The target is the repressor LexA from Longispora.

Target sequence: MIELLTDTRREVLATIAGYTRSHGYPPSLREVAASTGLSTTTTDYHLRRLANGGYVRRDYGRSRSLVLTDLGSAVAL

Starting antibody Fv, numbered sequentially along each chain: VH: EVQLQESGPSLVKPSQTLSLTCSVTGDSSSSFRWSWIRKFPGNKLEYMGYILNTGLTNYHPSLKSRISITRDTSKNQYYLQLNSVTTEDTATYYCASSTGAVWGAGTTVTVSS VL: DIVLTQSPATLSVTPGDSVSLSCRASQSVIDGLHWYQQKSHESPRLLIKYISTLESGIPSRFSGSGSGTDFTLSINSVETEDFGMYFCQQNFDKLPTFGGGTKLEIK

A model of the two together, with the target as the first chain:
């Protein structure tokens, strides 16, 4: 089933982009969750969907490994 | 701690534009999303939309053609515009922070001739 | 959009009764389900976030449970101050939505 990029997932992308721009390094899962008003469980769900869609890359089990792909960056704004 | 207060007219005529302001004071650094919610007569809540600190907006599908949420970062204010109002837009309007932990006191708007 | 259906529409109880309020989602919201109270002439107040986490300052007689699509707010020994409207809200995906509400009123 093809799944559209939801407004919530766009918001998660915008959060990652904004955090990375202002800090020079990516946010942690907990920081994304806090900034979006989502739980870490819900945030992880959306990040998995974004990774499968090619919008972000992450290293399983490593903190601060969230990196927007070129596609993710283009969609974030 | 963050505090929110809605302001604007209490009476608007049909077909006019409803314009409301949410003024934010205190420490707003933990909030990324600023929302507008309304309560209709009959105690039904409707989530109207929000604006993120990035400027991105998301709106209720039934309102998309006539709603606008904007912000002025220098004043720490968030704005709701609702065009072409009808009597069915009569409600109490609230603004709220990201987590929904902090709401304004609400402002009641009546749409009537 | 994710639809939340609350039942019953009205609960009439005597102070001291224990009650449960139901919220059912049209799709799984994982843990993105929250509960609000709204008393007459007041703004909504967040009671429970993420299904079961009590918001700071909320009495322990309130509790939340459930998973996926079926959620329950429980009030152990209702007090007179608890009468009013109760809403569930999802903040999982797409625009957040509220349930239709349950009115808790004195019998």
């Amino acid at each position: 089933m093809i799944e559209l990029l939801t407004d919530t997932r766009r918001e998660v992308l915008a959060t990652i982009a904004g955090y990375t721009r202002s800090h020079g390094y990516p946010p942690s899962l907990r920081e994304v969750a806090a900034s979006t008003g989502l739980s870490t469980t819900t945030t992880d769900y959306h990040l998995r969907r974004l990774a499968n869609g090619g919008y972000v890359r992450r290293d399983y089990g490593r903190s601060r490994s969230l990196v927007l792909t070129d596609l993710g960056s283009a969609v974030a704004l | 701690e963050v505090q929110l207060q809605e302001s604007g007219p209490s009476l608007v005529k049909p077909s006019q534009t409803l314009s409301l302001t949410c003024s934010v004071t205190g420490d707003s650094s933990s909030s990324f999303r600023w929302s507008w919610i309304r309560k209709f007569p009959g105690n039904k809540l409707e989530y109207m939309g929000y604006i993120l600190n990035t400027g991105l907006t998301n709106y209720h599908p039934s309102l998309k053609s006539r709603i606008s949420i904007t912000r002025d970062t220098s004043k720490n204010q968030y704005y709701l515009q609702l065009n072409s109002v009808t009597t069915e837009d009569t409600a109490t309007y609230y603004c709220a922070s990201s987590t929904g932990a902090v709401w304004g006191a609400g402002t009641t708007v009546t749409v009537s001739s | 959009d994710i639809v939340l259906t609350q039942s019953p529409a009205t609960l009439s109880v005597t102070p001291g009764d224990s009650v449960s309020l139901s919220c059912r989602a049209s799709q799984s919201v994982i843990d993105g389900l929250h509960w609000y109270q709204q008393k007459s002439h007041e703004s909504p107040r967040l009671l429970i976030k993420y299904i079961s986490t009590l918001e700071s300052g909320i009495p322990s007689r309130f509790s939340g449970s459930g998973s996926g699509t079926d959620f329950t707010l429980s009030i152990n020994s209702v007090e007179t101050e608890d009468f009013g409207m109760y809403f569930c809200q999802q903040n999982f995906d797409k625009l957040p939505t509220f349930g239709g509400g349950t009115k808790l009123e004195i019998k």

However plausible they seem, all the structures and binding effects here were computed, not measured.

Carrying VH leucine 56 to tryptophan and VL tyrosine 50 to aspartate, the first mutant was predicted to form a more stable complex than the starting design. In CDR-H2, Leu56 had only grazed the target's Ala14, whereas the larger tryptophan lay against Arg10 in the same helix. In CDR-L2, the aspartate gave up the tyrosine's packing on the target's loop residues Leu38 and Ser39, just brushing the latter. Neither substitution could be credited separately, and both were carried forward as the running best.

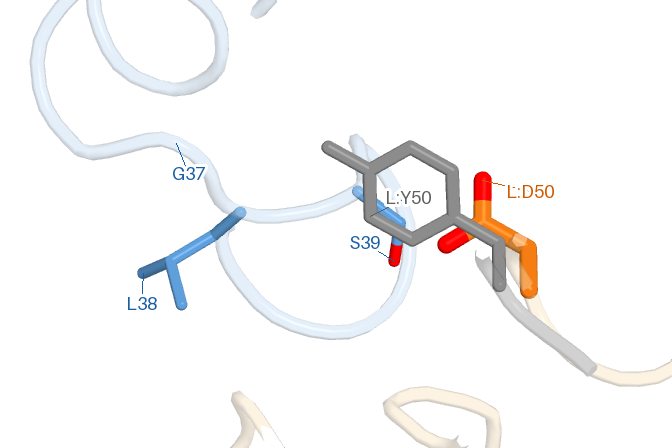
VL tyrosine 50 to aspartate beside the target's Gly37, Leu38 and Ser39, with the old side chain gray, the new one orange and target residues blue. Each close-up shows one of several predicted models, with close polar atoms joined by dashes; the text counts only contacts that most of the models share.

Once VH arginine 33 to glutamate was introduced, the binder became a far weaker one by prediction. This CDR-H1 arginine had made a salt bridge with the target's Glu11 and a hydrogen bond to the backbone of Thr36. The mutant could not be placed reliably, plausibly because it set one negative charge against another.

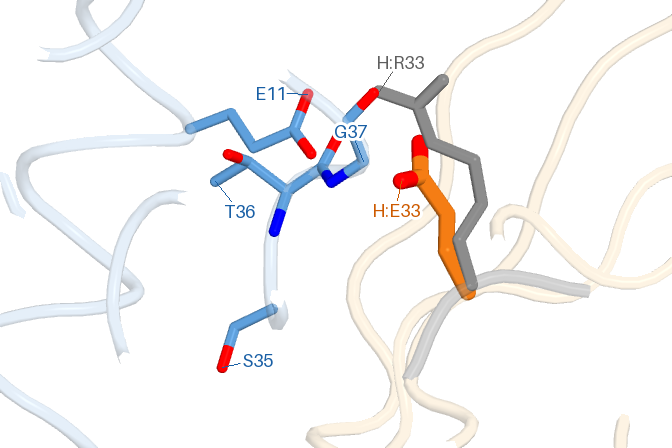
VH arginine 33 to glutamate, overlaid on the earlier design's pose, near the target's Glu11, Ser35, Thr36 and Gly37.

Our calculations indicated that VL phenylalanine 92 to leucine with VL lysine 94 to phenylalanine strongly disfavored complex formation. Both sit in CDR-L3. Leu92 still packed on the target's Thr42 and Tyr45, while Phe94 lay against Thr6, and their respective backbone hydrogen bonds to His46 and Thr8 survived. The contacts did not explain the loss.

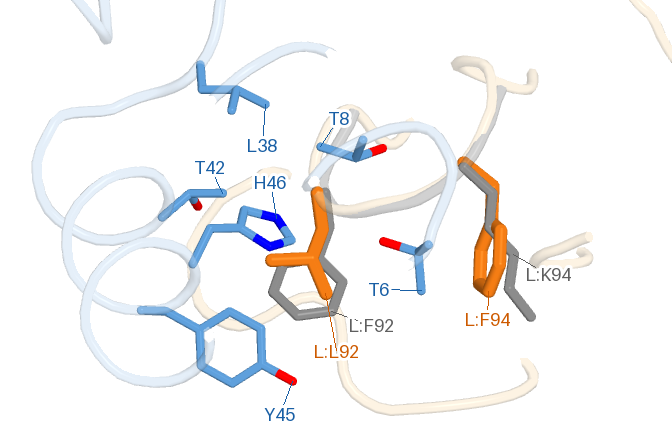
VL phenylalanine 92 to leucine and lysine 94 to phenylalanine, with the target's Thr6, Thr8, Thr42, Tyr45 and His46.

With VL phenylalanine 92 to leucine alone, the modelled complex appeared less stable than the running best. Leucine reached the same target residues, but a flat ring may cover the helix surface around Thr42 and Tyr45 better than a branched chain. The smaller loss suggested that VL Phe94 had added to the previous mutant's penalty.

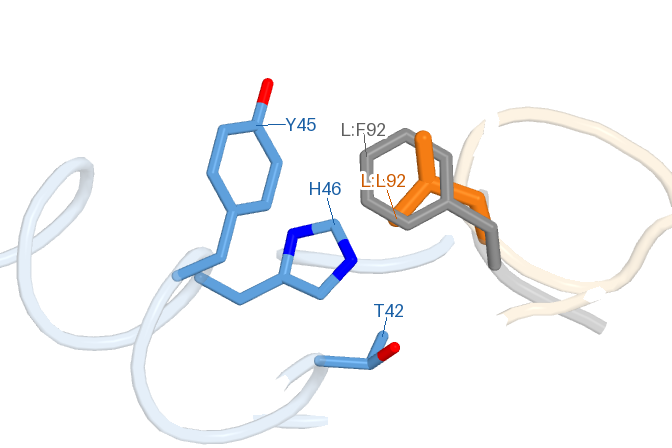
VL phenylalanine 92 to leucine beside the target's Thr42, Tyr45 and His46.

VH leucine 52 to phenylalanine made the binder a tighter one in the model. Both side chains packed on the target's Glu11 from CDR-H2, and the ring perhaps fitted better against the glutamate's nonpolar stem. VH Asn58 gained a hydrogen bond to the target's Asp7, while VH Arg33 lost its bond to Thr36. This mutant became the running best.

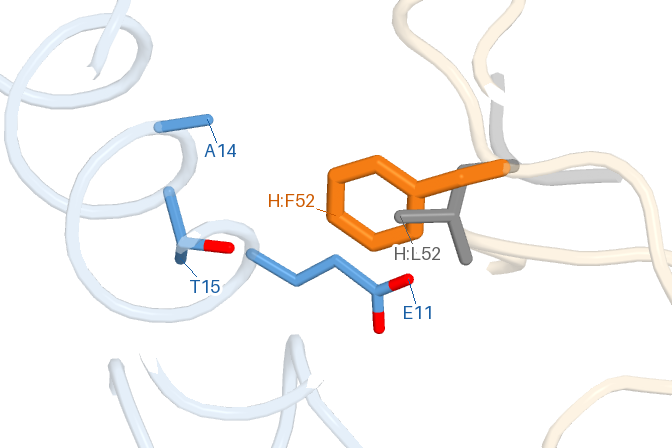
VH leucine 52 to phenylalanine near the target's Glu11, Ala14 and Thr15, with the old binder overlaid on the new pose.

The calculations indicated that VH tyrosine 50 to leucine with VL lysine 94 to arginine strongly disfavored binding. From CDR-H2, Tyr50 had both packed on and hydrogen-bonded to the target's Glu11, but leucine, shorter and without a hydroxyl, made no lasting contact. Arg94 kept the backbone bond to the target's Thr8 but lost lysine's packing on Thr6. Either substitution could have contributed.

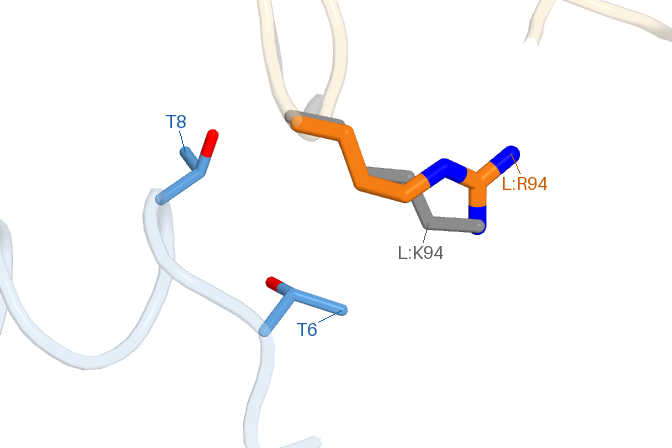
VL lysine 94 to arginine beside the target's Thr6 and Thr8.

Carrying only VL lysine 94 to phenylalanine, the complex was predicted to be far less stable than the running best. Lysine had rested on the target's Thr6 and bonded to Thr8 through its backbone, whereas the mutant had no dependable binding position. A rigid, nonpolar ring may suit this polar helix end poorly.

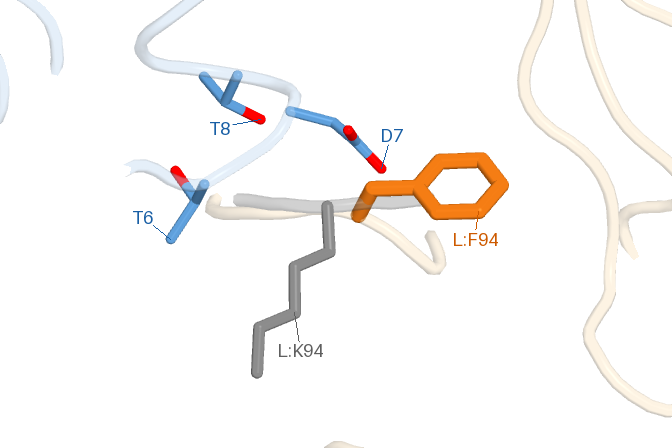
VL lysine 94 to phenylalanine near the target's Thr6, Asp7 and Thr8.

Once VL aspartate 31 to serine was introduced, predicted binding became much weaker. In CDR-L1, serine kept aspartate's hydrogen bonds to the target's Ser39 and Thr42 and its packing on Thr41. A neutral hydroxyl may make weaker bonds there than a carboxylate. Contacts also shifted elsewhere, with VH Asn58 leaving the target's Asp7 and VH Phe32 gaining Thr15, so the cause was not necessarily local.

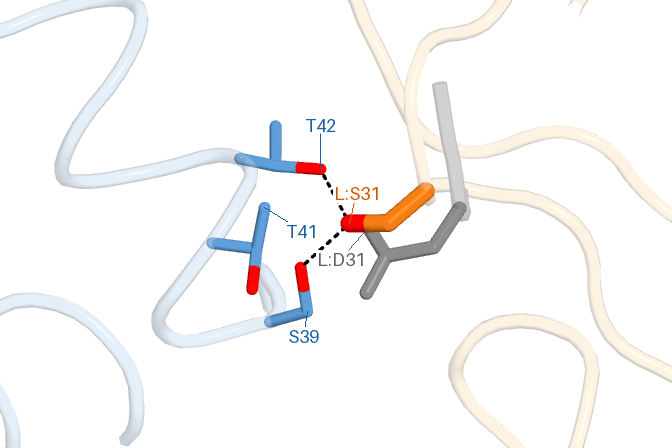
VL aspartate 31 to serine beside the target's Ser39, Thr41 and Thr42.

Our calculations indicated that VL aspartate 31 to methionine strongly disfavored complex formation. Methionine packed on the target's Thr41, Thr42 and Tyr45 but lost both hydrogen bonds, and VL Asp93 lost its salt bridge to the target's Arg9. Together with the serine result, this suggested that the target's hydroxyl groups here preferred a charged acceptor.

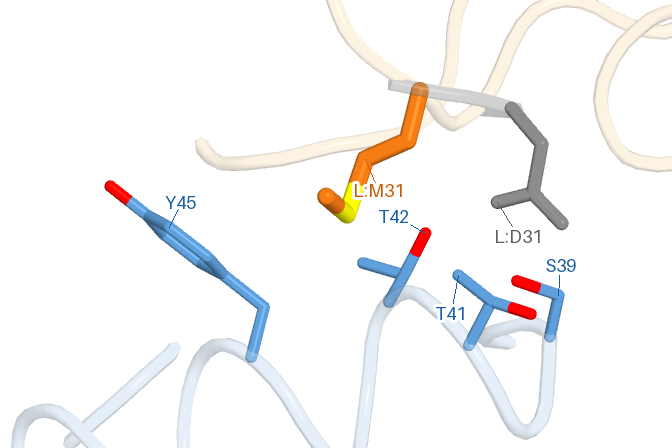
VL aspartate 31 to methionine among the target's Ser39, Thr41, Thr42 and Tyr45.

With VL valine 29 to glutamine and VL aspartate 93 to glutamine, the computed complex appeared far less stable than the running best. Val29 in CDR-L1 had scarcely reached the target's Thr42, but Asp93 in CDR-L3 had hydrogen-bonded to Thr6 and Thr8, packed on His46 and paired with Arg9. No reliable pose emerged. Losing that well-connected carboxylate was a plausible cause, though the substitutions were not separated.

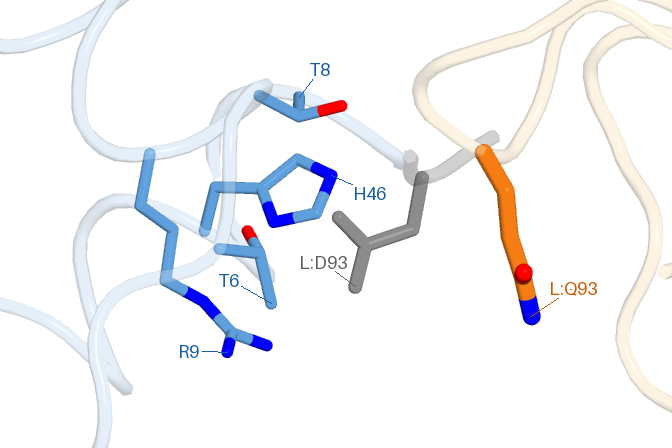
VL aspartate 93 to glutamine near the target's Thr6, Thr8, Arg9 and His46.

VL phenylalanine 92 to isoleucine gave a weaker binder in the model. Isoleucine retained the packing on the target's Thr42 and the backbone bond to His46, but no longer reached Tyr45. As with leucine, an aliphatic side chain seemed an incomplete replacement for the ring.

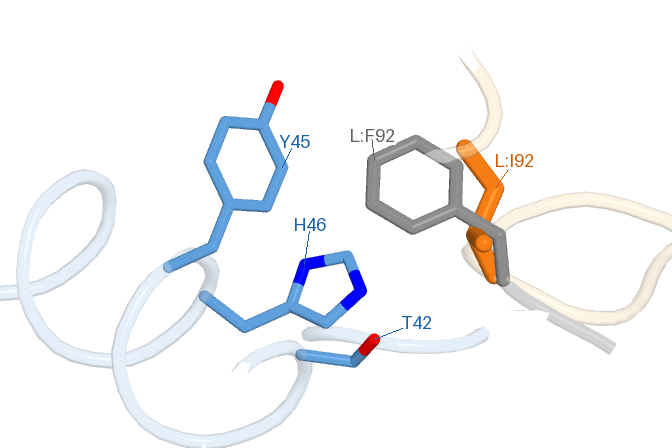
VL phenylalanine 92 to isoleucine beside the target's Thr42, Tyr45 and His46.

The calculations showed VH phenylalanine 52 to tyrosine strongly disfavoring the complex. Tyrosine kept the packing on the target's Glu11 and added a hydrogen bond to it, but VH Trp56 lost its own contact with that residue. The hydroxyl may have crowded an already well-partnered glutamate, and a new hydrogen bond need not repay the cost of shedding water.

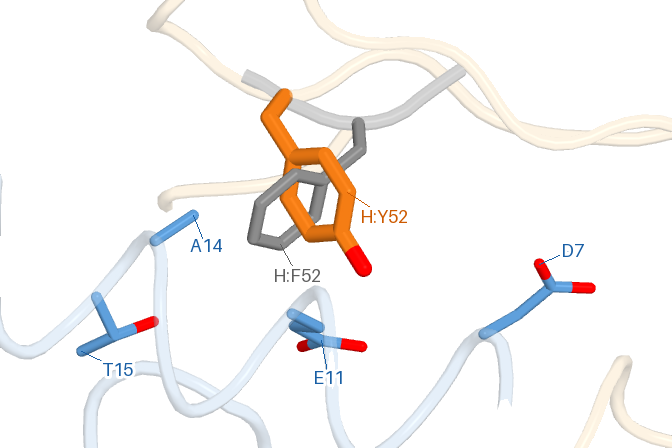
VH phenylalanine 52 to tyrosine near the target's Asp7, Glu11, Ala14 and Thr15.

Carrying VH tyrosine 50 to arginine and VL glycine 32 to alanine, the complex was predicted to be less stable than the running best. Arginine replaced the tyrosine's hydrogen bond and packing on the target's Glu11 with a salt bridge, perhaps of little value when VH Arg33 already supplied one. In CDR-L1, Gly32 had skimmed the target's Thr42, and alanine lightly touched Leu38 as well.

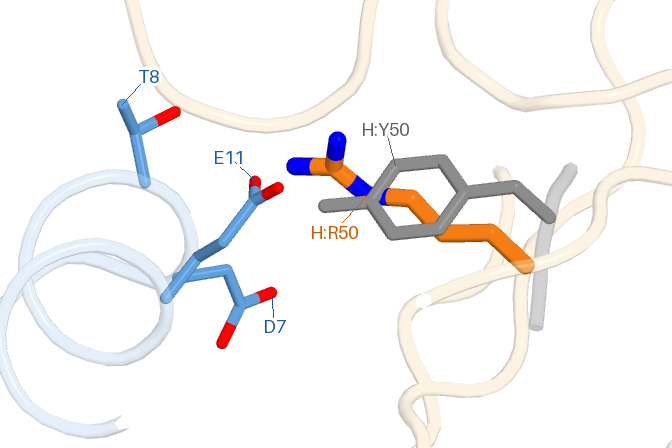
VH tyrosine 50 to arginine near the target's Asp7, Thr8 and Glu11.

Once VH phenylalanine 32 to tryptophan and VH threonine 54 to histidine were introduced, the binder was expected to be far weaker. Phe32 in CDR-H1 had covered the target's Ser35, Thr36 and Gly37, where a helix runs into a loop, while Thr54 in CDR-H2 had only brushed Ala14. The mutant's placement was uncertain, and either larger side chain may have been hard to accommodate.

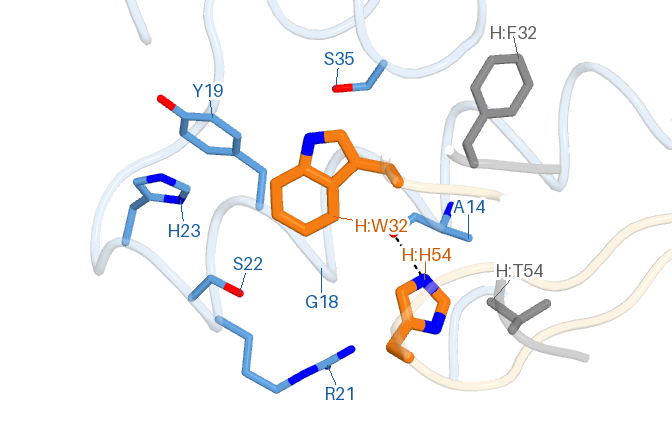
VH phenylalanine 32 to tryptophan and threonine 54 to histidine, with target residues including Ala14, Tyr19, His23 and Ser35.

Our calculations indicated that VL glycine 32 to alanine, on its own, favored complex formation. Alanine again made only light contact with the target's Leu38 and Thr42, but VL Phe92 gained packing on His46 and VL Asp93 on Thr8, while some packing elsewhere was lost. The methyl group may have filled a small gap or steadied CDR-L1. This became the running best, and it pointed to VH Arg50 as the liability in the earlier pair.

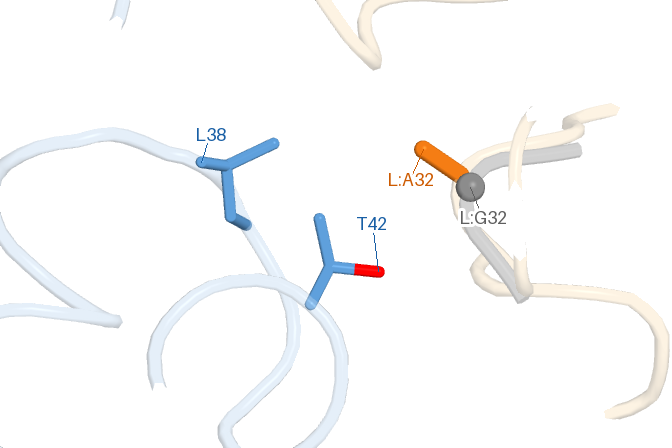
VL glycine 32 to alanine beside the target's Leu38 and Thr42.

With VL phenylalanine 92 to leucine and VL aspartate 93 to glutamate, the modelled complex appeared less stable than the running best. Leucine kept its backbone bond to the target's His46 but packed only on Tyr45. The longer glutamate exchanged aspartate's hydrogen bonds to the target's Thr6 and Thr8 for one to Tyr45 and a salt bridge with Arg9. Since Leu92 had been unfavorable alone, glutamate's share remained unclear.

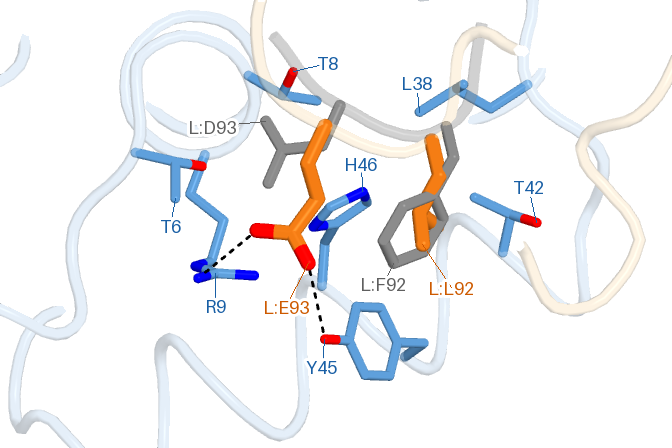
VL phenylalanine 92 to leucine and aspartate 93 to glutamate, with the target's Thr6, Thr8, Arg9, Thr42, Tyr45 and His46.

Once VH phenylalanine 52 to leucine restored the starting residue, predicted binding became much weaker. Leucine still packed on the target's Glu11, but VH Trp56 came away from Glu11 and Ala14. With the tyrosine result, this suggested that Phe52 helped seat the neighboring tryptophan.

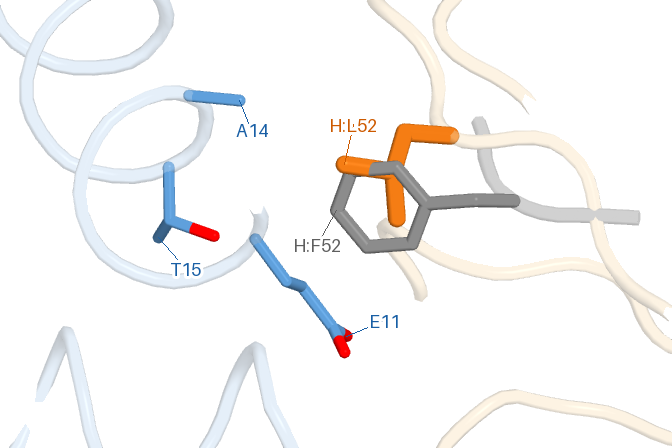
VH phenylalanine 52 to leucine near the target's Glu11, Ala14 and Thr15.

The calculations indicated that VH phenylalanine 52 to leucine with VL aspartate 93 to glutamate strongly disfavored complex formation. Leu52 stayed on the target's Glu11, and VH Trp56 lost the same contacts as before. Glu93 paired with the target's Arg9 and now bonded to Thr6, Asp7 and Thr8 through its backbone, but did not make up for the leucine.

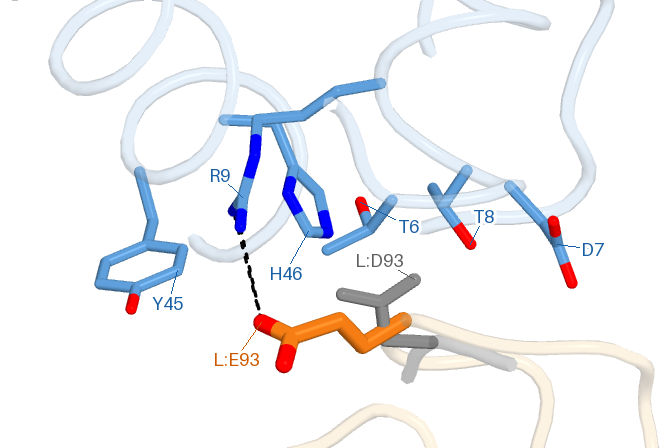
VL aspartate 93 to glutamate among the target's Thr6, Asp7, Thr8, Arg9, Tyr45 and His46.

The best design overall combined VH leucine 52 to phenylalanine, VH leucine 56 to tryptophan, VL glycine 32 to alanine and VL tyrosine 50 to aspartate. It had a confidently modelled interface and was predicted to bind far better than the starting design.

Final sequence: VH: EVQLQESGPSLVKPSQTLSLTCSVTGDSSSSFRWSWIRKFPGNKLEYMGYIFNTGWTNYHPSLKSRISITRDTSKNQYYLQLNSVTTEDTATYYCASSTGAVWGAGTTVTVSS VL: DIVLTQSPATLSVTPGDSVSLSCRASQSVIDALHWYQQKSHESPRLLIKDISTLESGIPSRFSGSGSGTDFTLSINSVETEDFGMYFCQQNFDKLPTFGGGTKLEIK

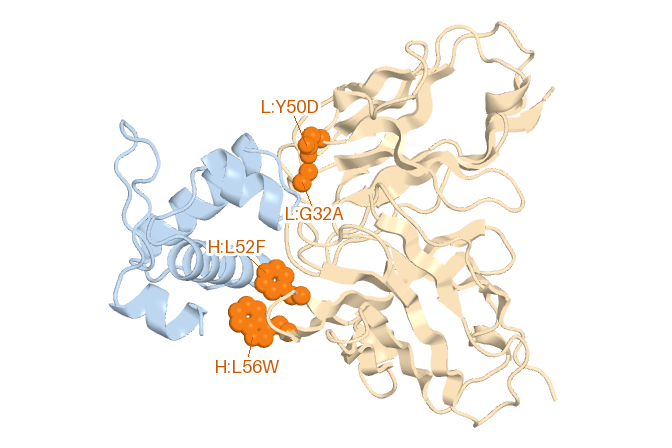
The final complex, with the target pale blue, the binder pale orange and side chains that differ from the start as orange spheres.

Around the target's Glu11, the predictions favored a positive charge at VH Arg33, a hydrogen-bonding ring at VH Tyr50 and a ring without a hydroxyl at VH Phe52. VH Trp56 extended this packing to the target's Arg10 and Ala14, although it was never tested alone, and VH Phe32 covered Ser35 to Gly37. On VL, they favored aspartate at 31 for the target's Ser39 and Thr42, a small alanine at 32, and phenylalanine at 92 against Thr42, Tyr45 and His46. No mutant that replaced VL Asp93 or Lys94, near the target's Thr6 and Thr8, improved on the running best.

The predictions argued against a negative charge at VH 33, neutral replacements at VL 31, phenylalanine at VL 94, and aliphatic side chains at VH 52 or VL 92. They also argued against trading the fit around Glu11 for an extra polar contact, as VH Tyr52 and Arg50 appeared to do.